The target is a DUF2653 domain-containing protein from Bacillales: MEKLKLSEQDIVNALCLYIADKKQINPSDIGIELMWDEEYGFSASAAENGRSQILIQANMIEAIRFWLQHELNRDPFAASLELELDDDEGIIAFATYHR

The starting binder is an antibody Fv: VH: QITLKESGPTLVKPTQTLTLTCTVSGFSLENYIINWIRQPPGKALEWLGVILPWGLKGYNAAFMSRLTITKDNSKNQVVLTMNNMDPVDTATYYCARNLANTNRPILDYWGQGTLVTVSS VL: DIQMTQSPSSLSASVGDRVTITCKASQDINNYLAWYQQKPGKAPKLLIYDASTRHTGVPDRFSGSGYGTDFTFTISSLQPEDIATYFCQQAYSYPATFGQGTKLEIK

The predicted pose of the binder on its target:
């Protein structure tokens, strides 16, 4: 069993890279704000070119899977992925690989 | 109001390619994860693959070489293509979505299923 | 892949009986376990997820418990409309994998 931790910045980077890839824009032009709400759970706001959209947990996880594949050369679906709210580190994620 | 419906041929000859279409209503494919699952007669359900809201795809390794999942968000359609069909692929094929659009494959709405028979 | 072993394969019980079905995972899946009901000729219907959480509209008589590798599904008082096949499924990771099912019949 291998467990990888993604920091809040790793999650932001994953979203920037995936949105940039999907929209064919520069990752540096994308603003990401990660959010947690006791009623709605995890989400993110993505802003680019004067437009804003709300990303749900499934979008955040999809970006993390893309990041695992393209940045770490890992099977994007072999990991069990979990988002967590940490009192000190903010919104983080874990990717658990079983072997 | 949330519905998924599988459509396509019910009889396919060995070696032919199967194409099934899942048409959804009551939710947006831009926001929901769609899975394909099959059930051979009298046997357990088998997960075939998944397509995520932004188009990232995952496939069961046992079918990966023969399987393609695509979607068209504007048509509310997810398409399964499976090459080189064999009689052992005879099954009821379902599309299903993840509960509350979670990353985990908890499947809250299923299509009615379509029986595909592969025979000479 | 995570193997799901379900028992018994079939079960016969009377209306009002308490029915218990077990499911074992080949590895630790935390609480990411779902239970489905499937009636003949119909698609599966989600009853329980996260081992113990009832899906919206599912009657109180259906319950689940377990953590790690061993899981239990219970019908506290069997009703005539509960005739079906019941499946467990791990939702810990992809590919999703299912138990073989338990066929429940009324005596």
């Amino acid at each position: 069993m291998e467990k990888l931790k993604l920091s809040e910045q790793d999650i932001v980077n994953a979203l920037c890279l995936y949105i940039a890839d999907k929209k064919q824009i520069n990752p540096s032009d994308i603003g990401i704000e990660l959010m947690w709400d006791e009623e709605y759970g995890f989400s993110a706001s993505a802003a680019e070119n004067g437009r804003s959209q709300i990303l749900i947990q499934a979008n955040m996880i999809e970006a993390i899977r893309f990041w695992l594949q393209h940045e770490l050369n890992r099977d994007p679906f072999a990991a069990s992925l979990e988002l967590e709210l940490d009192d000190d580190e903010g919104i983080i994620a874990f990717a658990t690989y079983h072997r | 109001q949330i519905t998924l419906k599988e459509s396509g041929p019910t009889l396919v000859k060995p070696t032919q390619t199967l194409t099934l279409t899942c048409t959804v209503s009551g939710f947006s494919l831009e926001n929901y994860i769609i899975n394909w699952i099959r059930q051979p007669p009298g046997k357990a359900l088998e997960w075939l693959g998944v397509i995520l809201p932004w188009g990232l795809k995952g496939y069961n390794a046992a079918f990966m070489s023969r399987l393609t999942i695509t979607k068209d968000n504007s048509k509310n359609q997810v398409v399964l293509t499976m090459n080189n069909m064999d009689p052992v692929d005879t099954a009821t094929y379902y599309c299903a979505r993840n509960l509350a659009n979670t990353n985990r494959p908890i499947l809250d709405y299923w299509g009615q299923g379509t029986l595909v028979t592969v025979s000479s | 892949d995570i193997q799901m072993t379900q028992s018994p394969s079939s079960l016969s019980a009377s209306v009002g009986d308490r029915v218990t079905i077990t499911c074992k995972a080949s590895q630790d899946i935390n609480n990411y376990l779902a239970w489905y009901q499937q009636k003949p000729g119909k698609a599966p219907k989600l009853l329980i997820y996260d081992a113990s959480t009832r899906h919206t509209g599912v009657p109180d008589r259906f319950s689940g418990s377990g953590y790690g590798t061993d899981f239990t599904f219970t019908i506290s008082s069997l009703q005539p409309e509960d005739i079906a096949t019941y499946f467990c499924q791990q939702a810990y990771s992809y590919p999703a994998t299912f138990g073989q099912g338990t066929k429940l019949e009324i005596k």

The site spans a helical surface bearing target Glu62 and Arg65, a loop carrying Phe77, and a strand that includes Ser80, Leu81 and Glu82. Binder residues are always marked heavy or light, and unmarked residues belong to the target. Numbering is sequential along each chain. All structures and changes in binding are computed predictions, not measurements. Each variant is compared with its parent, the best design at that point.

## Heavy L52D

Problem: What follows from replacing heavy Leu52 in CDR-H2 with aspartate?

Solution: The variant ranks worse. Leucine rests against target Glu62 and Phe77. Aspartate still meets Phe77 but brings a negative charge close to Glu62, probably repelling it. The binder shifts, and heavy Trp54 loses its contacts with Ile19 and Leu55.

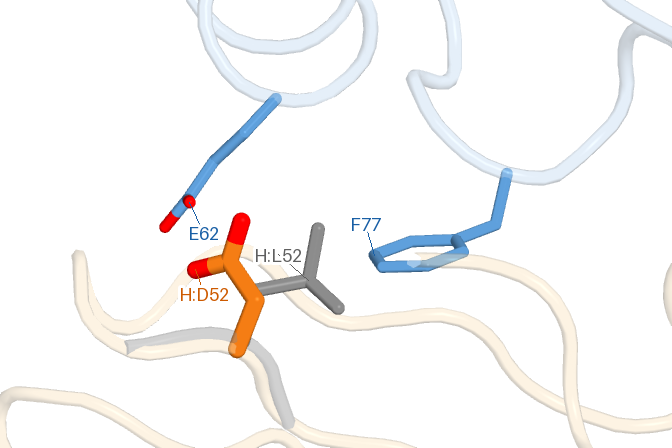
Heavy L52D near target Glu62 and Phe77, with the parent laid onto the new pose, the old side chain gray, the new one orange and target residues blue. Throughout, dashed lines are the polar contacts of just the one model drawn; some don't hold up in repeat predictions, and the text doesn't count them.

## Heavy V50I

Problem: How does isoleucine fare in place of heavy Val50 in CDR-H2?

Solution: It ranks far worse. Valine contacts target Phe77, whereas the variant cannot be placed reliably on the target. Both side chains are hydrophobic and branched, so there may simply be no room for another carbon.

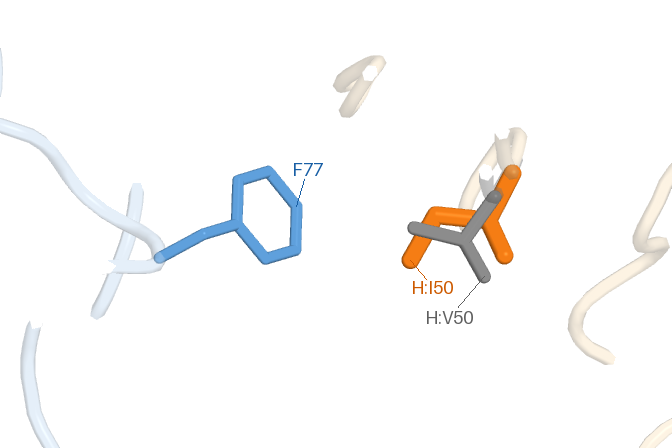
Heavy V50I beside target Phe77.

## Light Y94D

Problem: What happens when light Tyr94 in CDR-L3 becomes aspartate?

Solution: The calculation strongly disfavors it. Tyrosine lies against target Arg65 and Phe77, and with aspartate no dependable binding arrangement emerges. A negative charge might complement Arg65, but apparently cannot replace tyrosine's reach and broad surface.

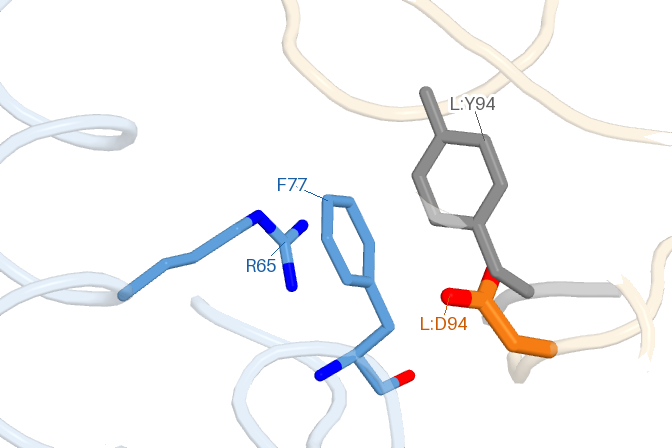
Light Y94D laid onto the parent's pose, with target Arg65 and Phe77.

## Heavy N103V

Problem: Heavy Asn103 in CDR-H3 becomes valine. How does the variant rank?

Solution: It ranks far worse. Asparagine touches target Ile61 and hydrogen-bonds to Arg65 and the Leu81 backbone. Valine's side chain can form neither bond, a plausible cause, although the variant's placement is too uncertain to inspect.

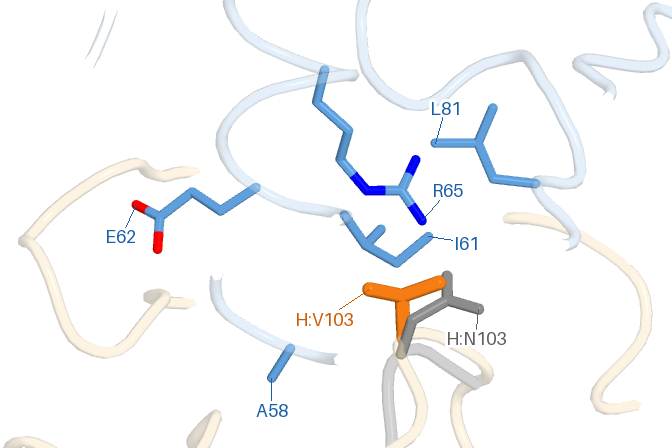
Heavy N103V laid onto the parent's pose, with target Ala58, Ile61, Glu62, Arg65 and Leu81.

## Heavy L52K

Problem: What does a positive charge do in place of heavy Leu52?

Solution: The lysine variant is predicted to bind far more weakly. Leucine's contacts with target Glu62 and Phe77 give way to an unreliable model, even though lysine could in principle pair with Glu62. With both charges disfavored, this position seems to need a nonpolar side chain.

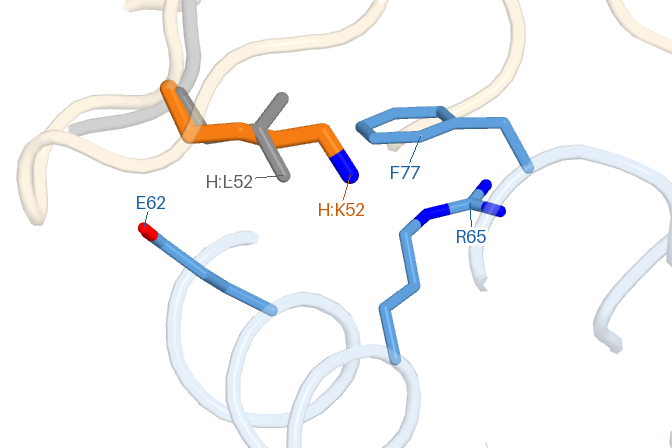
Heavy L52K laid onto the parent's pose, with target Glu62, Arg65 and Phe77.

## Heavy G55A

Problem: What is the effect of giving heavy Gly55 in CDR-H2 a methyl group?

Solution: The variant ranks about the same. Alanine keeps glycine's hydrogen bond to target Glu62, which comes from the backbone. Heavy Trp54 gains a backbone hydrogen bond to Tyr18 without evident benefit, and the parent is retained.

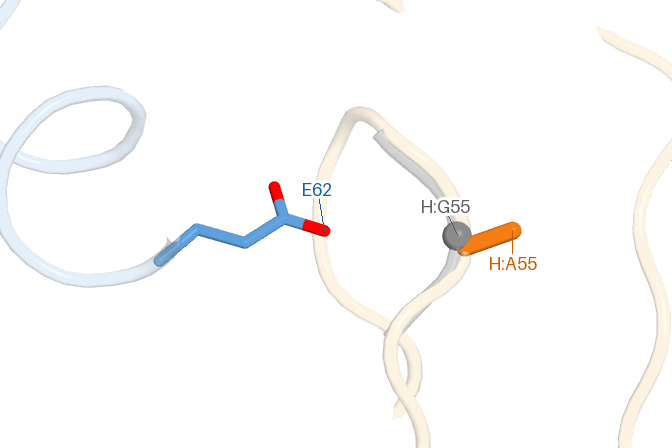
Heavy G55A beside target Glu62.

## Light Y94F

Problem: Phenylalanine keeps the ring of light Tyr94 without its hydroxyl. How does it compare?

Solution: It ranks far worse, and the complex is no longer modelled with confidence. Tyrosine's contacts with target Arg65 and Phe77 include no hydrogen bond, so they do not explain why the hydroxyl matters so much.

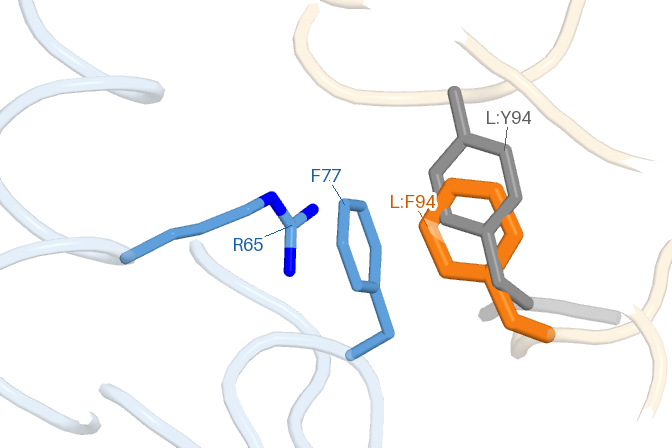
Light Y94F with target Arg65 and Phe77.

## Light Y32R

Problem: How does the calculation treat arginine in place of light Tyr32 in CDR-L1?

Solution: The substitution is strongly disfavored. Tyrosine hydrogen-bonds to target Glu82. Arginine could offer a salt bridge, but the variant finds no convincing position on the target. The ring's shape may matter more here than complementary charge.

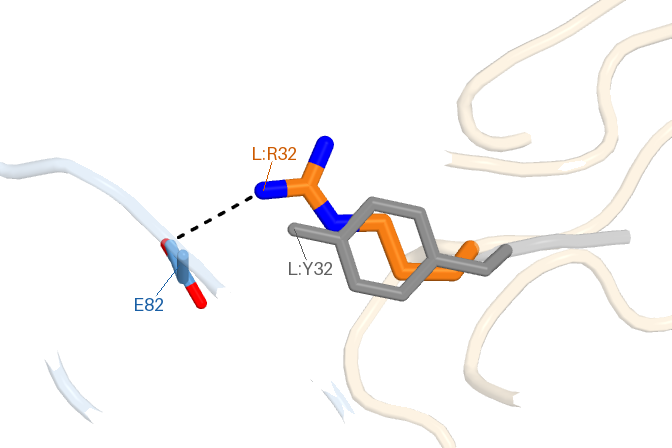
Light Y32R beside target Glu82.

## Heavy A100Y

Problem: What comes of enlarging heavy Ala100 in CDR-H3 to tyrosine?

Solution: The variant ranks better and becomes the parent. Alanine has no consistent contact with the target, while tyrosine reaches Ile56. Neighboring heavy Asn101 also gains contact with Gln57 and a hydrogen bond to the Ala58 backbone. The ring probably helps by covering a hydrophobic side chain and settling the loop against the target.

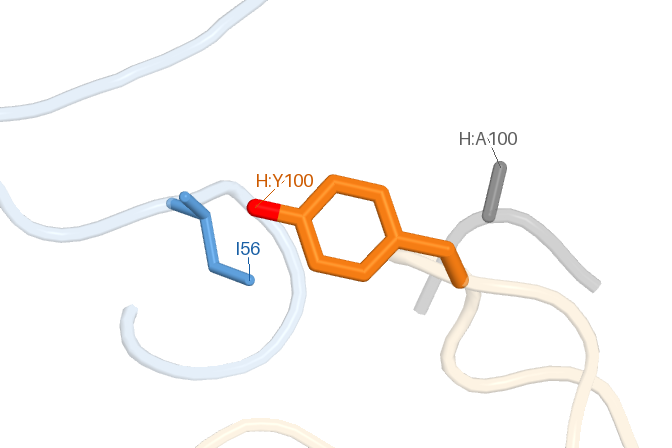
Heavy A100Y beside target Ile56.

## Heavy L56R

Problem: Heavy Leu56 in CDR-H2 becomes arginine. What is expected?

Solution: Predicted binding is far weaker. Leucine fits against target Glu62, Arg65 and Phe77, and its backbone hydrogen-bonds to Glu62. The variant yields no trustworthy complex. A longer, positive side chain may crowd this space and repel Arg65.

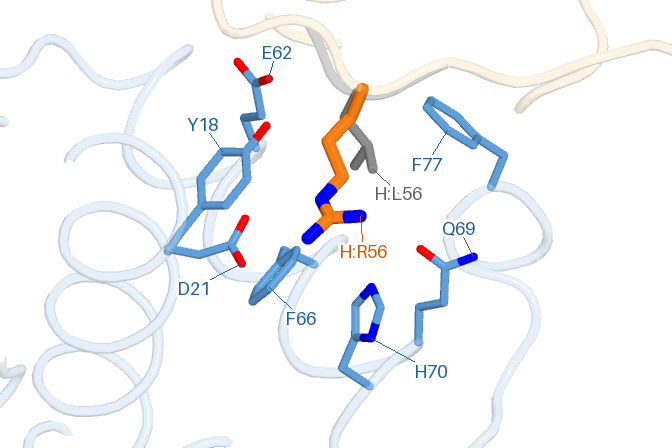
Heavy L56R laid onto the parent's pose, with target Tyr18, Asp21, Glu62, Phe66, Gln69, His70 and Phe77.

## Heavy N103D

Problem: How does aspartate compare with heavy Asn103?

Solution: The calculation favors it, and it is carried forward. In the current parent, asparagine's only steady contact is with target Ile61. Aspartate, nearly the same shape, keeps that contact and adds a salt bridge to Arg65, the likely source of the gain. Elsewhere, heavy Trp54 comes to lie against Lys22, while heavy Asn101 loses contact with Ile56.

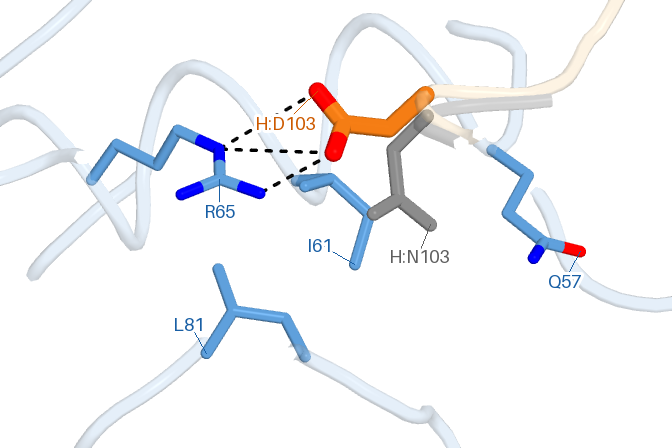
Heavy N103D with target Gln57, Ile61, Arg65 and Leu81.

## Heavy N101L

Problem: What happens when leucine replaces heavy Asn101 in CDR-H3?

Solution: The variant ranks worse. Asparagine hydrogen-bonds to the backbone of target Gln57, whereas leucine only grazes Tyr40 and Gln57. The substitution appears to give up a polar bond for very little hydrophobic contact.

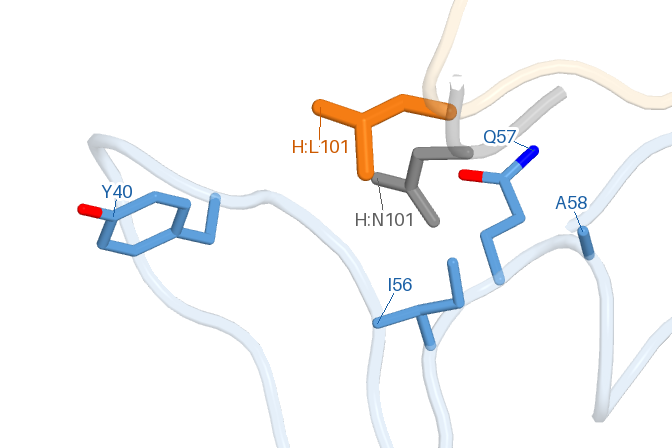
Heavy N101L with target Tyr40, Ile56, Gln57 and Ala58.

## Light Y94V

Problem: How does a small hydrophobic residue, valine, fare in place of light Tyr94?

Solution: It is strongly disfavored by the calculation. Valine contacts target Phe77, as tyrosine does in this parent, but Ser80 loses a hydrogen bond from heavy Arg104 and its packing against light Tyr92. New heavy-chain contacts with Ala58 and Asn59 evidently do not compensate. Since aspartate and phenylalanine also rank far worse, the whole tyrosine may be needed to seat the binder.

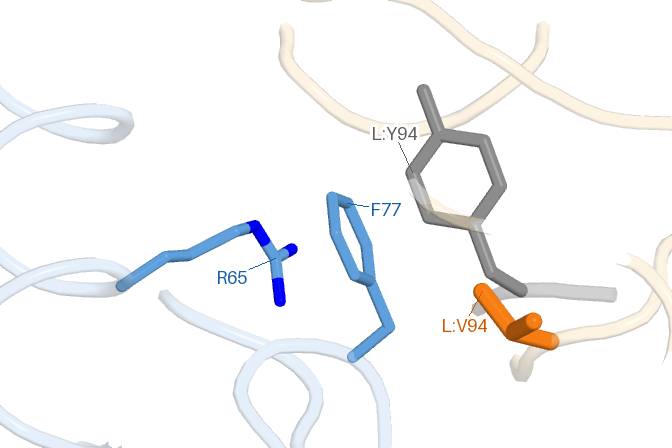
Light Y94V with target Arg65 and Phe77.

## Heavy G58I

Problem: What follows from replacing heavy Gly58 in CDR-H2 with isoleucine?

Solution: The variant ranks far worse. Glycine only brushes target Phe77. Isoleucine presses against it, but heavy Val50, heavy Leu52 and light Tyr94 all lose contact with that ring. The added bulk seems to displace the side chains that already surround it.

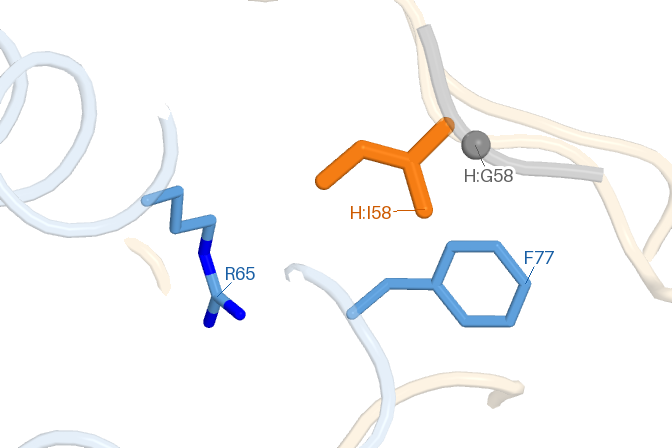
Heavy G58I with target Arg65 and Phe77.

## Heavy P53I

Problem: Heavy Pro53 in CDR-H2 becomes isoleucine. How does the variant compare?

Solution: It is predicted to bind far more tightly and becomes the parent. Proline makes only glancing contact with target Asn59 and Glu62. Isoleucine lies against Ile56 and forms a backbone hydrogen bond to Glu62. Proline lacks a backbone NH, so the substitution plausibly supplies both a donor and a useful hydrophobic surface. Heavy Asn101 also gains a hydrogen bond between its backbone and that of Ala58, and light Tyr94 regains contact with Arg65.

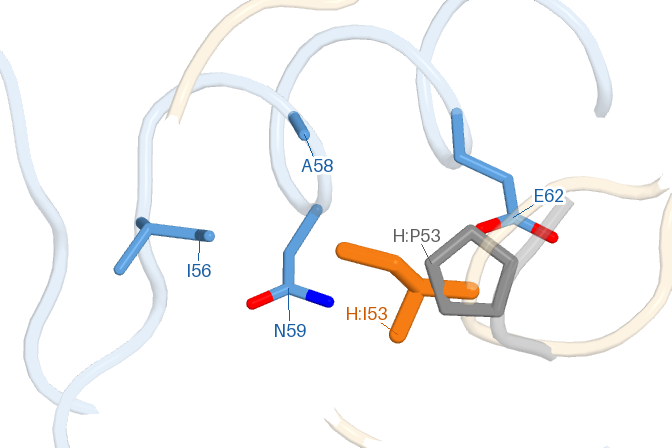
Heavy P53I with target Ile56, Ala58, Asn59 and Glu62.

## Heavy D103Y

Problem: What does tyrosine do in place of heavy Asp103?

Solution: The variant ranks worse. Tyrosine keeps the contact with target Ile61, reaches Gln57 and hydrogen-bonds to the Leu83 backbone, but the salt bridge to Arg65 disappears. Heavy Asn101 trades its backbone bond with Ala58 for one with Gln57, and light Ser93 loses contact with Ser80. The charge pair appears to be worth more than the added contacts.

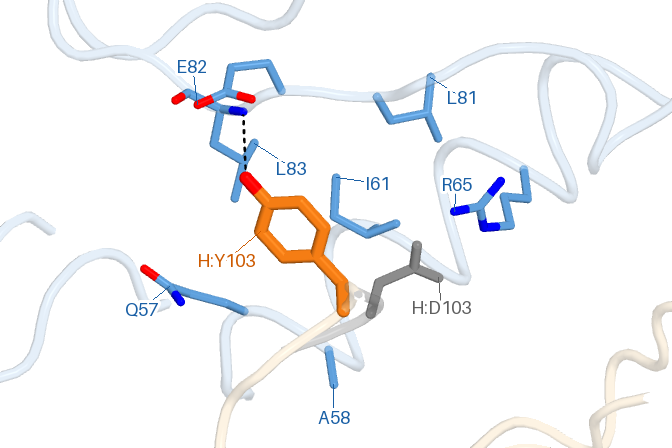
Heavy D103Y with target Gln57, Ala58, Ile61, Arg65, Leu81, Glu82 and Leu83.

## What the predictions favor

The best design carries heavy P53I, A100Y and N103D and ranks far better than the start: VH: QITLKESGPTLVKPTQTLTLTCTVSGFSLENYIINWIRQPPGKALEWLGVILIWGLKGYNAAFMSRLTITKDNSKNQVVLTMNNMDPVDTATYYCARNLYNTDRPILDYWGQGTLVTVSS VL: DIQMTQSPSSLSASVGDRVTITCKASQDINNYLAWYQQKPGKAPKLLIYDASTRHTGVPDRFSGSGYGTDFTFTISSLQPEDIATYFCQQAYSYPATFGQGTKLEIK

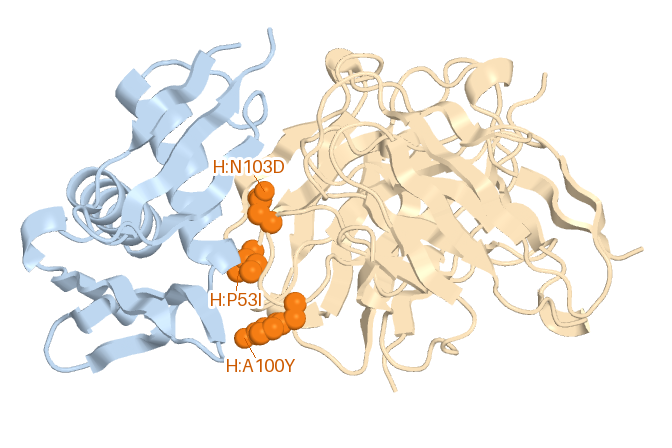
The whole final complex, with the target pale blue, the binder pale orange and the side chains that differ from the start as orange spheres.

In this confidently modelled interface, heavy Val50, heavy Leu52, heavy Leu56 and light Tyr94 surround target Phe77. The predictions favor keeping those aliphatic side chains, tyrosine specifically at light 94, and glycine at heavy 58. Backbone groups of heavy 53 to 56 hydrogen-bond to Glu62, while the large ring of heavy Trp54, never varied here, lies among Tyr18, Ile19, Lys22 and Leu55.

Beside target Ile56, the calculation prefers hydrophobic surface, supplied by heavy Ile53 and heavy Tyr100. Elsewhere it prefers matched polar groups: an amide at heavy 101 for the Gln57 backbone, a short acid at heavy 103 for Arg65, and tyrosine at light 32 for Glu82. Heavy Arg104, light Gln27 and light Tyr92, also never varied, extend the interface across Ser80 to Glu82 and His98.

The predictions argue against either charge at heavy 52, arginine at heavy 56 or light 32, extra bulk at heavy 50 or 58, proline at heavy 53, and nonpolar replacements at heavy 101 or 103. They favor added contacts that leave the packing around target Phe77 and the charge pair with Arg65 intact.